# Shaping a minibinder to a Sphingopyxis peptidase A2 domain protein

A phenylalanine set between two prolines in a loop marks this site on the target, a peptidase A2 domain-containing protein from Sphingopyxis. An 83-residue minibinder lays its second and third helices across that loop and the neighboring strands. All structures and outcomes here are predictions from a model, and none has been checked by experiment.

Target sequence: MPEIEWRHDGRRIVIPAAILRADDPADLRFHPVTALVDTGATSSGIMPAVVEALDLAPVGKRLVKAAHGEAMVDTFVFRIGLFAGTSDRIQPSFPYVFDAIMGLRFGPSEHFDAIIGMDILGQCDFSIARNQSCRLTFG

Starting binder: DSKISFEEVKKMLKEVVEASDSEKFKTFAEIFLSEFEFIEKSSLSEKAKEIRKKQVKQFAVSLLRSVEKEEGFKFDFEELLNQ

A model of the two together, with the target as the first chain:
């Protein structure tokens, strides 16, 4: 199974990921993102710059409640690609693509431009160790 | 797309690693360069290596177009394709 192993910085768990349009499965054009791994998010999401870079059209709106108030946010359908790392047990691999993700547009952040939520993480084995080691197994 | 050689793509990825102002773009360029090397050193058949390198190339070209758009790099894809 494809796998990523890395170390977090003690503050945020981030990985490189790809965001792809959903309208043509054969289209491998993508926008590179730094994705926050967030077990506290029900849905995955992307920042406005990613929406603009991929020229995505909204498919709906959703009311999002946060600690500081409520907002109507656009929803989009896209694919998320994860890049398996090299390890002693990994065959040569190409990114694994999660299709048909219905996600939210989030406000800007300095630290990440996408969020991988439980819609994806619920399909994975994810672990964090005391030495800051992280492992994500998917596929 | 498939008309650009693996060596041309590797050269462009190296330029991103050396010259991009974006740590994100540098990270992705390094990932793709590392993947090409891993494939070449693998025990896969030559046919399987070619298939996997083609897949990596497609993602690498997509990265390079994003770098071109966001940072103004000129990789001259159209001249390469016309040669």
């Amino acid at each position: 199974m494809p796998e990523i192993e890395w170390r977090h910085d003690g503050r945020r768990i981030v990985i490189p990921a790809a965001i792809l349009r959903a309208d043509d499965p054969a289209d491998l054009r993508f926008h590179p993102v730094t994705a926050l791994v967030d077990t506290g998010a029900t849905s995955s999401g992307i920042m406005p710059a990613v929406v603009e870079a991929l020229d995505l059209a909204p498919v709906g709106k959703r009311l999002v409640k946060a600690a500081h108030g409520e907002a109507m946010v656009d929803t989009f359908v896209f694919r998320i690609g994860l890049f398996a790392g090299t390890s002693d047990r990994i065959q040569p691999s190409f990114p694994y693509v999660f299709d048909a993700i219905m996600g939210l547009r989030f406000g800007p952040s300095e630290h990440f431009d996408a969020i991988i939520g439980m819609d994806i993480l619920g399909q994975c084995d994810f672990s964090i160790a005391r030495n800051q080691s992280c492992r994500l197994t998917f596929g | 797309d498939s008309k650009i050689s693996f060596e041309e793509v590797k050269k462009m990825l190296k330029e991103v690693v050396e010259a991009s102002d974006s740590e994100k773009f540098k990270t992705f360029a390094e990932i793709f360069l590392s993947e090409f090397e891993f494939i070449e050193k693998s025990s896969l058949s030559e046919k399987a290596k070619e298939i996997r390198k083609k897949q990596v190339k497609q993602f690498a070209v997509s990265l390079l177009r994003s770098v071109e758009k966001e940072e103004g790099f000129k990789f001259d894809f159209e001249e390469l394709l016309n040669q």

The loop phenylalanine is the target's Phe94, which forms a nonpolar surface with Phe30, Phe83 and several prolines. The binder covers this surface chiefly with Phe28, Phe32 and Phe59. Each candidate mutates the binder and is compared with the best design so far.

## The polar rim of the interface

The first candidate is E35Q/R52Y/K69L. Binder Glu35, on helix 2, grazes the target's Pro92 and Phe94. On helix 3, Arg52 rests on target Pro92 and Lys69 skims target Ala53. The combination is inferior by the score. It yields no reliable binding pose, and the loss cannot be traced to any one mutation.

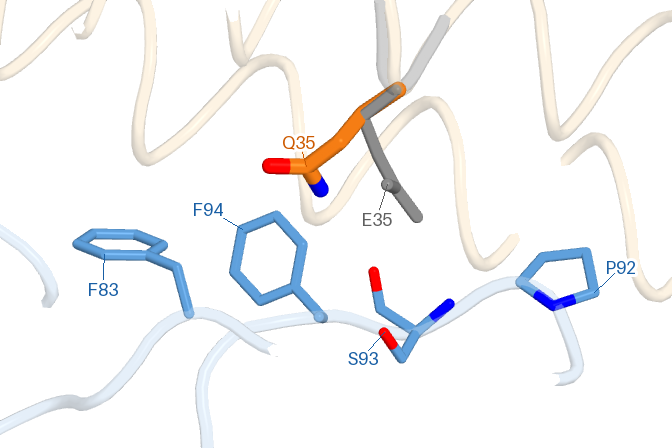
E35Q overlaid on the earlier pose near target Pro92 and Phe94, with the old side chain gray, the new one orange and target residues blue. Dashes in these pictures mark polar contacts in a single prediction; some don't hold up in repeat predictions, and the text doesn't count them.

K24M changes a helix 2 lysine that lies against the target's Pro32 and Val33, hydrogen-bonds to the Pro32 backbone and forms a salt bridge with Asp113. It is predicted to impair binding, and the model cannot place the binder with confidence. Methionine keeps a long, flexible chain but lacks the charged amino group, so the missing polar interactions are the likely cause.

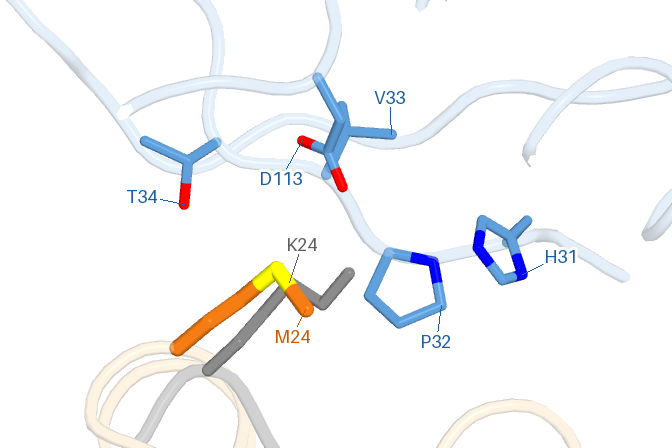
K24M beside the target's Pro32, Val33 and Asp113.

E35N alone alters the glutamate that brushes target Pro92 and Phe94. The result is a predicted loss, with an uncertain pose. Asparagine is shorter and neutral, though such light original contacts do not explain why that matters.

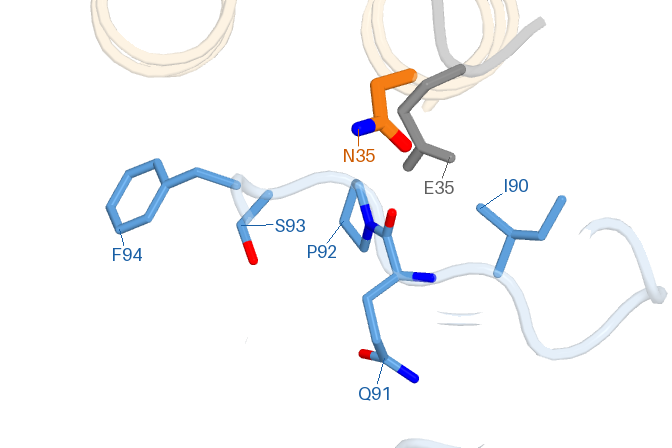
E35N next to the target's Pro92, Ser93 and Phe94.

## Helix 3 and its helix 2 neighbors

In Q55K/A60S, both mutations fall on helix 3, where Gln55 only skims target Phe94 and Ala60 has no persistent target contact. The pair is predicted to improve binding and is carried forward. Lys55 lies against the target's Leu28, Ser60 still makes no steady contact, and binder Ile31 gains contact with target Phe83. Lysine's long hydrocarbon stem may suit the leucine, but neither mutation is tested separately.

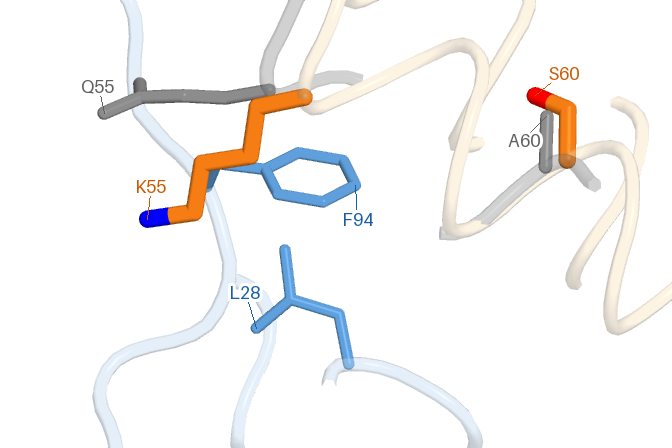
Q55K/A60S, drawn with the target's Leu28 and Phe94.

K24M/E35N/S62T replaces the lysine paired with target Asp113, the glutamate now resting on target Phe94, and Ser62 of helix 3. This serine touches the target's Phe30 and hydrogen-bonds to its backbone. A large predicted loss follows, without a dependable pose. K24M and E35N are each unfavorable alone, so this says little about the threonine.

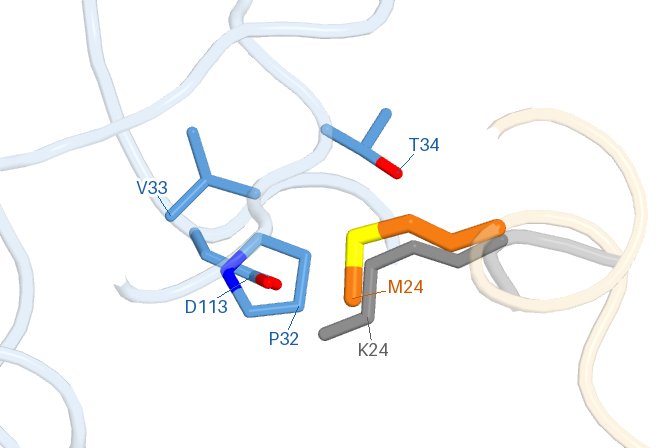
K24M overlaid on the earlier pose, near target Pro32, Val33 and Asp113.

S34N/E35N changes adjacent helix 2 residues: Ser34 has no lasting target contact, while Glu35 leans on target Phe94. This candidate is far inferior by the score, and its placement is unresolved. Given its earlier result, E35N is the likelier cause.

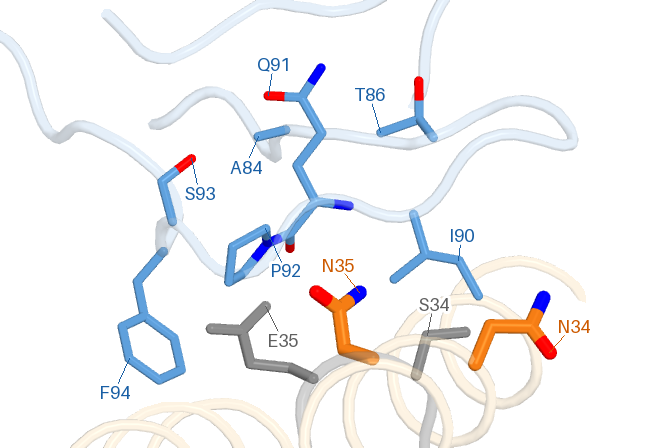
S34N/E35N with the target's Thr86, Pro92 and Phe94.

K24M/F59L/S62T alters the residues that hydrogen-bond to the backbone of target Pro32 and Phe30. It also replaces Phe59, which spans the target's Leu20, Leu28, Phe30, Phe94 and Pro95. The trio is predicted to diminish binding sharply, and no trustworthy pose emerges. Leucine might underfill this broad patch, but K24M could account for a loss by itself.

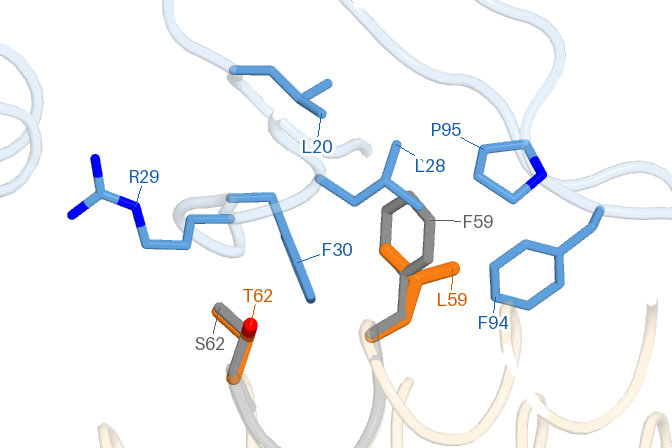
F59L and S62T overlaid on the earlier pose, among target Leu28, Phe30, Phe94 and Pro95.

## Around the target's Pro92

R52H replaces a helix 3 arginine that now makes only glancing contact with target Pro92. It brings a predicted gain and joins Lys55 and Ser60 in the best design so far. His52 settles against the proline, plausibly because a compact, flat ring fits there better than a long, mobile side chain. The tyrosine tried earlier came with other mutations, so it does not show whether a larger ring would serve.

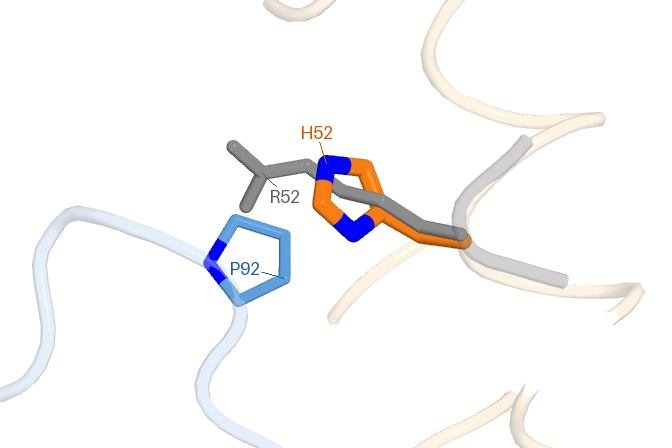
R52H beside the target's Pro92.

L44Y changes a leucine in the loop between the binder's helices 2 and 3, also in contact with target Pro92. The model predicts that it greatly impairs binding. Tyr44 still meets the proline, and binder Ser66 gains contact with target Pro32. However, binder Phe38 loses target Thr86, Phe59 loses target Leu20, and Lys55 gives up a hydrogen bond to the target's Phe94 backbone. These scattered changes suggest that the bulkier ring shifts the whole binder.

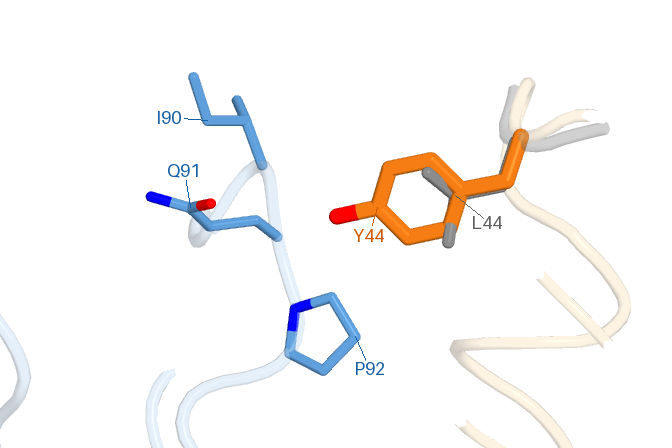
L44Y near the target's Ile90, Gln91 and Pro92.

## The surface around Phe94

K55H/V56L/F59M remodels the face of helix 3. Beforehand, Lys55 touches target Leu28 and hydrogen-bonds to the Phe94 backbone, Val56 contacts Phe94, and Phe59 covers the patch from Leu20 to Pro95. The set is predicted to boost binding strongly, and all three mutations are kept alongside His52 and Ser60.

His55 retains the Leu28 contact without the hydrogen bond, and Leu56 stays on Phe94. Met59 gives up Leu20 but reaches target Phe83, while keeping Leu28, Phe30, Phe94 and Pro95. Binder Ile31 also gains target Phe94, and Ser66 gains target Pro32. A flexible methionine beside a larger aliphatic residue may mold more closely to the aromatic rings, although the credit belongs to the set as a whole.

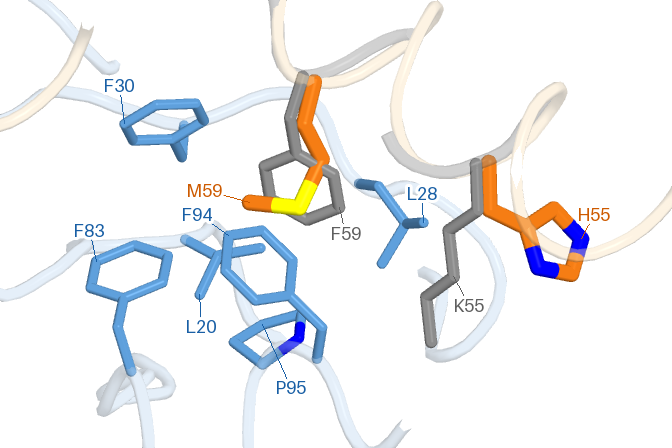
F59M and K55H among the target's Leu28, Phe30, Phe83, Phe94 and Pro95.

E35N is next made in this new setting, where Glu35 both touches target Phe94 and forms a salt bridge with target Arg89. The predicted loss is large, and the pose becomes uncertain. Asparagine lacks the charge to pair with arginine. Since it is also unfavorable before this bridge appears, glutamate's length probably matters too.

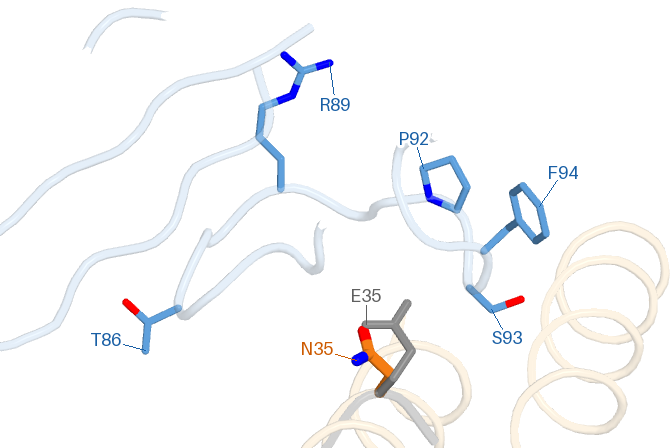
E35N between the target's Arg89 and Phe94.

K24A/E35L/M59Q removes the binder's charged partners for target Asp113 and Arg89, along with the methionine nestled among target Phe30, Phe83 and Phe94. By the score it is far inferior, and the model finds no convincing arrangement. Losing the salt bridges and putting a polar amide on a nonpolar patch could both contribute.

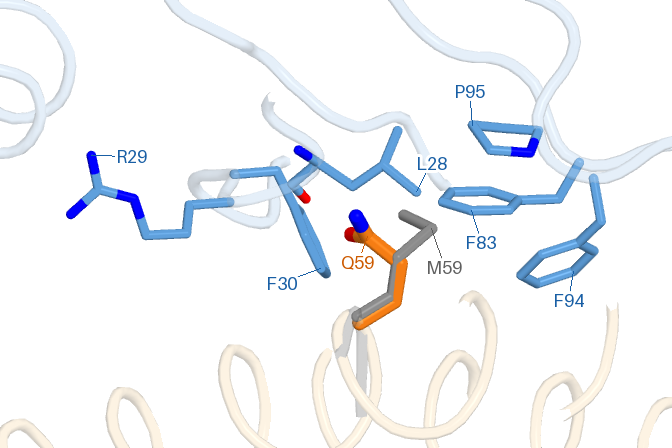
M59Q overlaid on the earlier pose, surrounded by target Phe30, Phe83 and Phe94.

E35N/H55K/S62T changes the glutamate paired with target Arg89, the histidine on target Leu28 and the serine bonded to the target's Phe30 backbone. Binding is predicted to diminish greatly, again with no reliable pose. E35N alone does as much, so the effect of restoring Lys55 stays unknown.

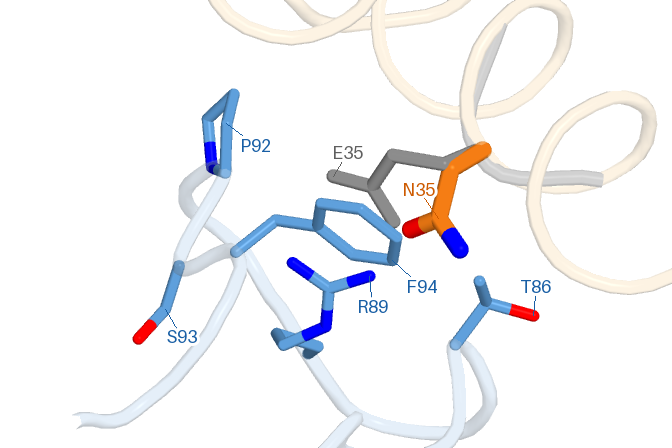
E35N overlaid on the earlier pose, near target Arg89, Pro92 and Phe94.

## Contacts near Thr86 and along the Phe30 strand

S34N alone replaces a serine that now just brushes target Thr86. Predicted binding is essentially unchanged, and Ser34 stays. Asn34 makes no steady target contact, which suggests a peripheral position and supports E35N as the cause of the earlier S34N/E35N loss.

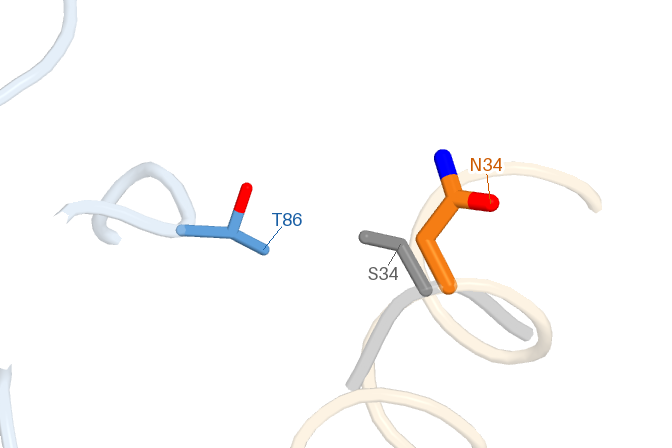
S34N near the target's Thr86.

S62T adds a methyl group to the serine that touches target Phe30 and hydrogen-bonds to its backbone. This mutation is predicted to impair binding severely. Thr62 still contacts Phe30, but the hydrogen bond disappears, as does the contact between binder Ser66 and target Pro32. The branched side chain probably cannot aim its hydroxyl at the strand in so close a space.

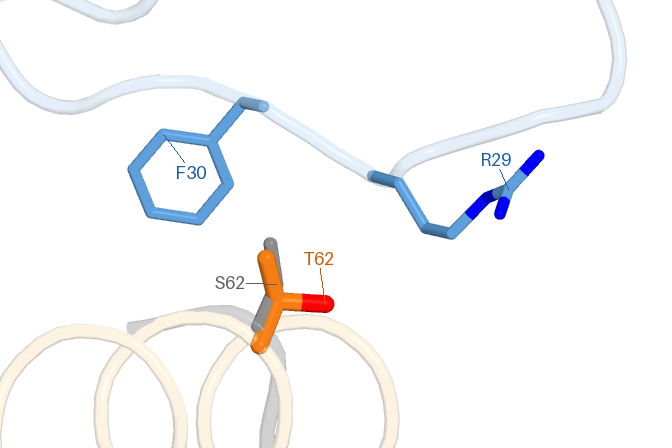
S62T beside the target's Arg29 and Phe30.

K24M is made on the current design, where Lys24 still touches target Pro32 and Val33, bonds to the Pro32 backbone and pairs with Asp113. The outcome is a large predicted loss, with no well-defined pose. The remodeled helix 3 apparently cannot compensate for losing the lysine's polar interactions.

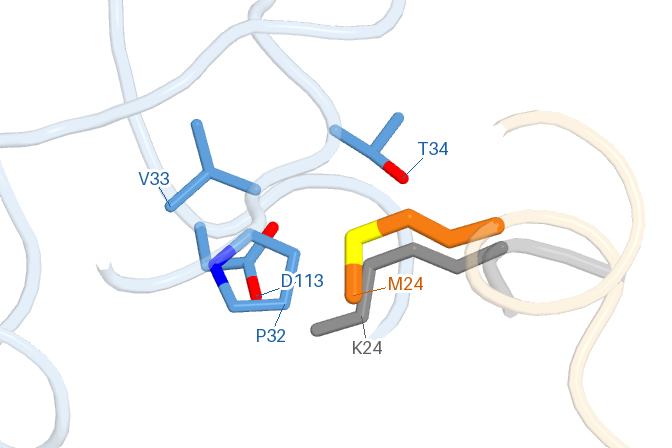
K24M overlaid on the earlier pose, next to target Pro32, Val33 and Asp113.

## What this target wants from a binder

The best design overall carries R52H/Q55H/V56L/F59M/A60S. It is far superior to the start by the score, and its interface is predicted with confidence.

Final binder: DSKISFEEVKKMLKEVVEASDSEKFKTFAEIFLSEFEFIEKSSLSEKAKEIHKKHLKQMSVSLLRSVEKEEGFKFDFEELLNQ

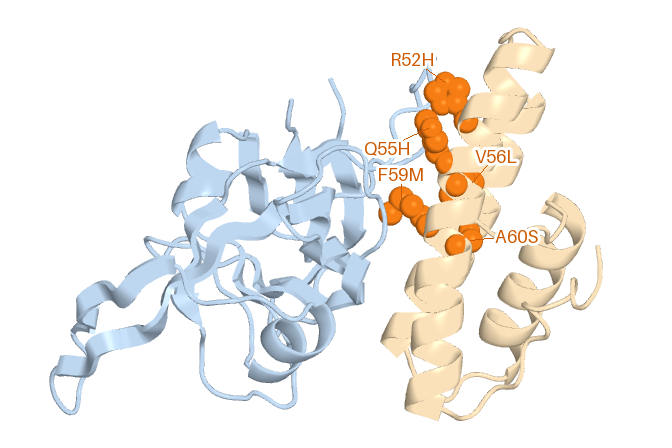
The final complex, with the target pale blue, the binder pale orange and side chains that differ from the start shown as orange spheres.

The predictions favor close nonpolar coverage of the target's Phe30, Phe83 and Phe94. Binder Phe28, Ile31 and Phe32 supply it from helix 2, though they are never mutated here. On helix 3, flexible Met59 and aliphatic Leu56 are favored as a set with His55, which lies on target Leu28. Around target Pro92, the model prefers compact His52 to arginine and Leu44 to tyrosine, with binder Phe38 and Ile39 completing the contact.

At the rim, the predictions favor a positively charged Lys24 for target Asp113 and the Pro32 backbone, a long, acidic Glu35 for Arg89 and Phe94, and a small, unbranched Ser62 for the Phe30 backbone. Position 34 tolerates serine or asparagine. The changes to avoid are removing the charge at 24, placing a shorter neutral residue at 35, branching at 62 and adding aromatic bulk at 44.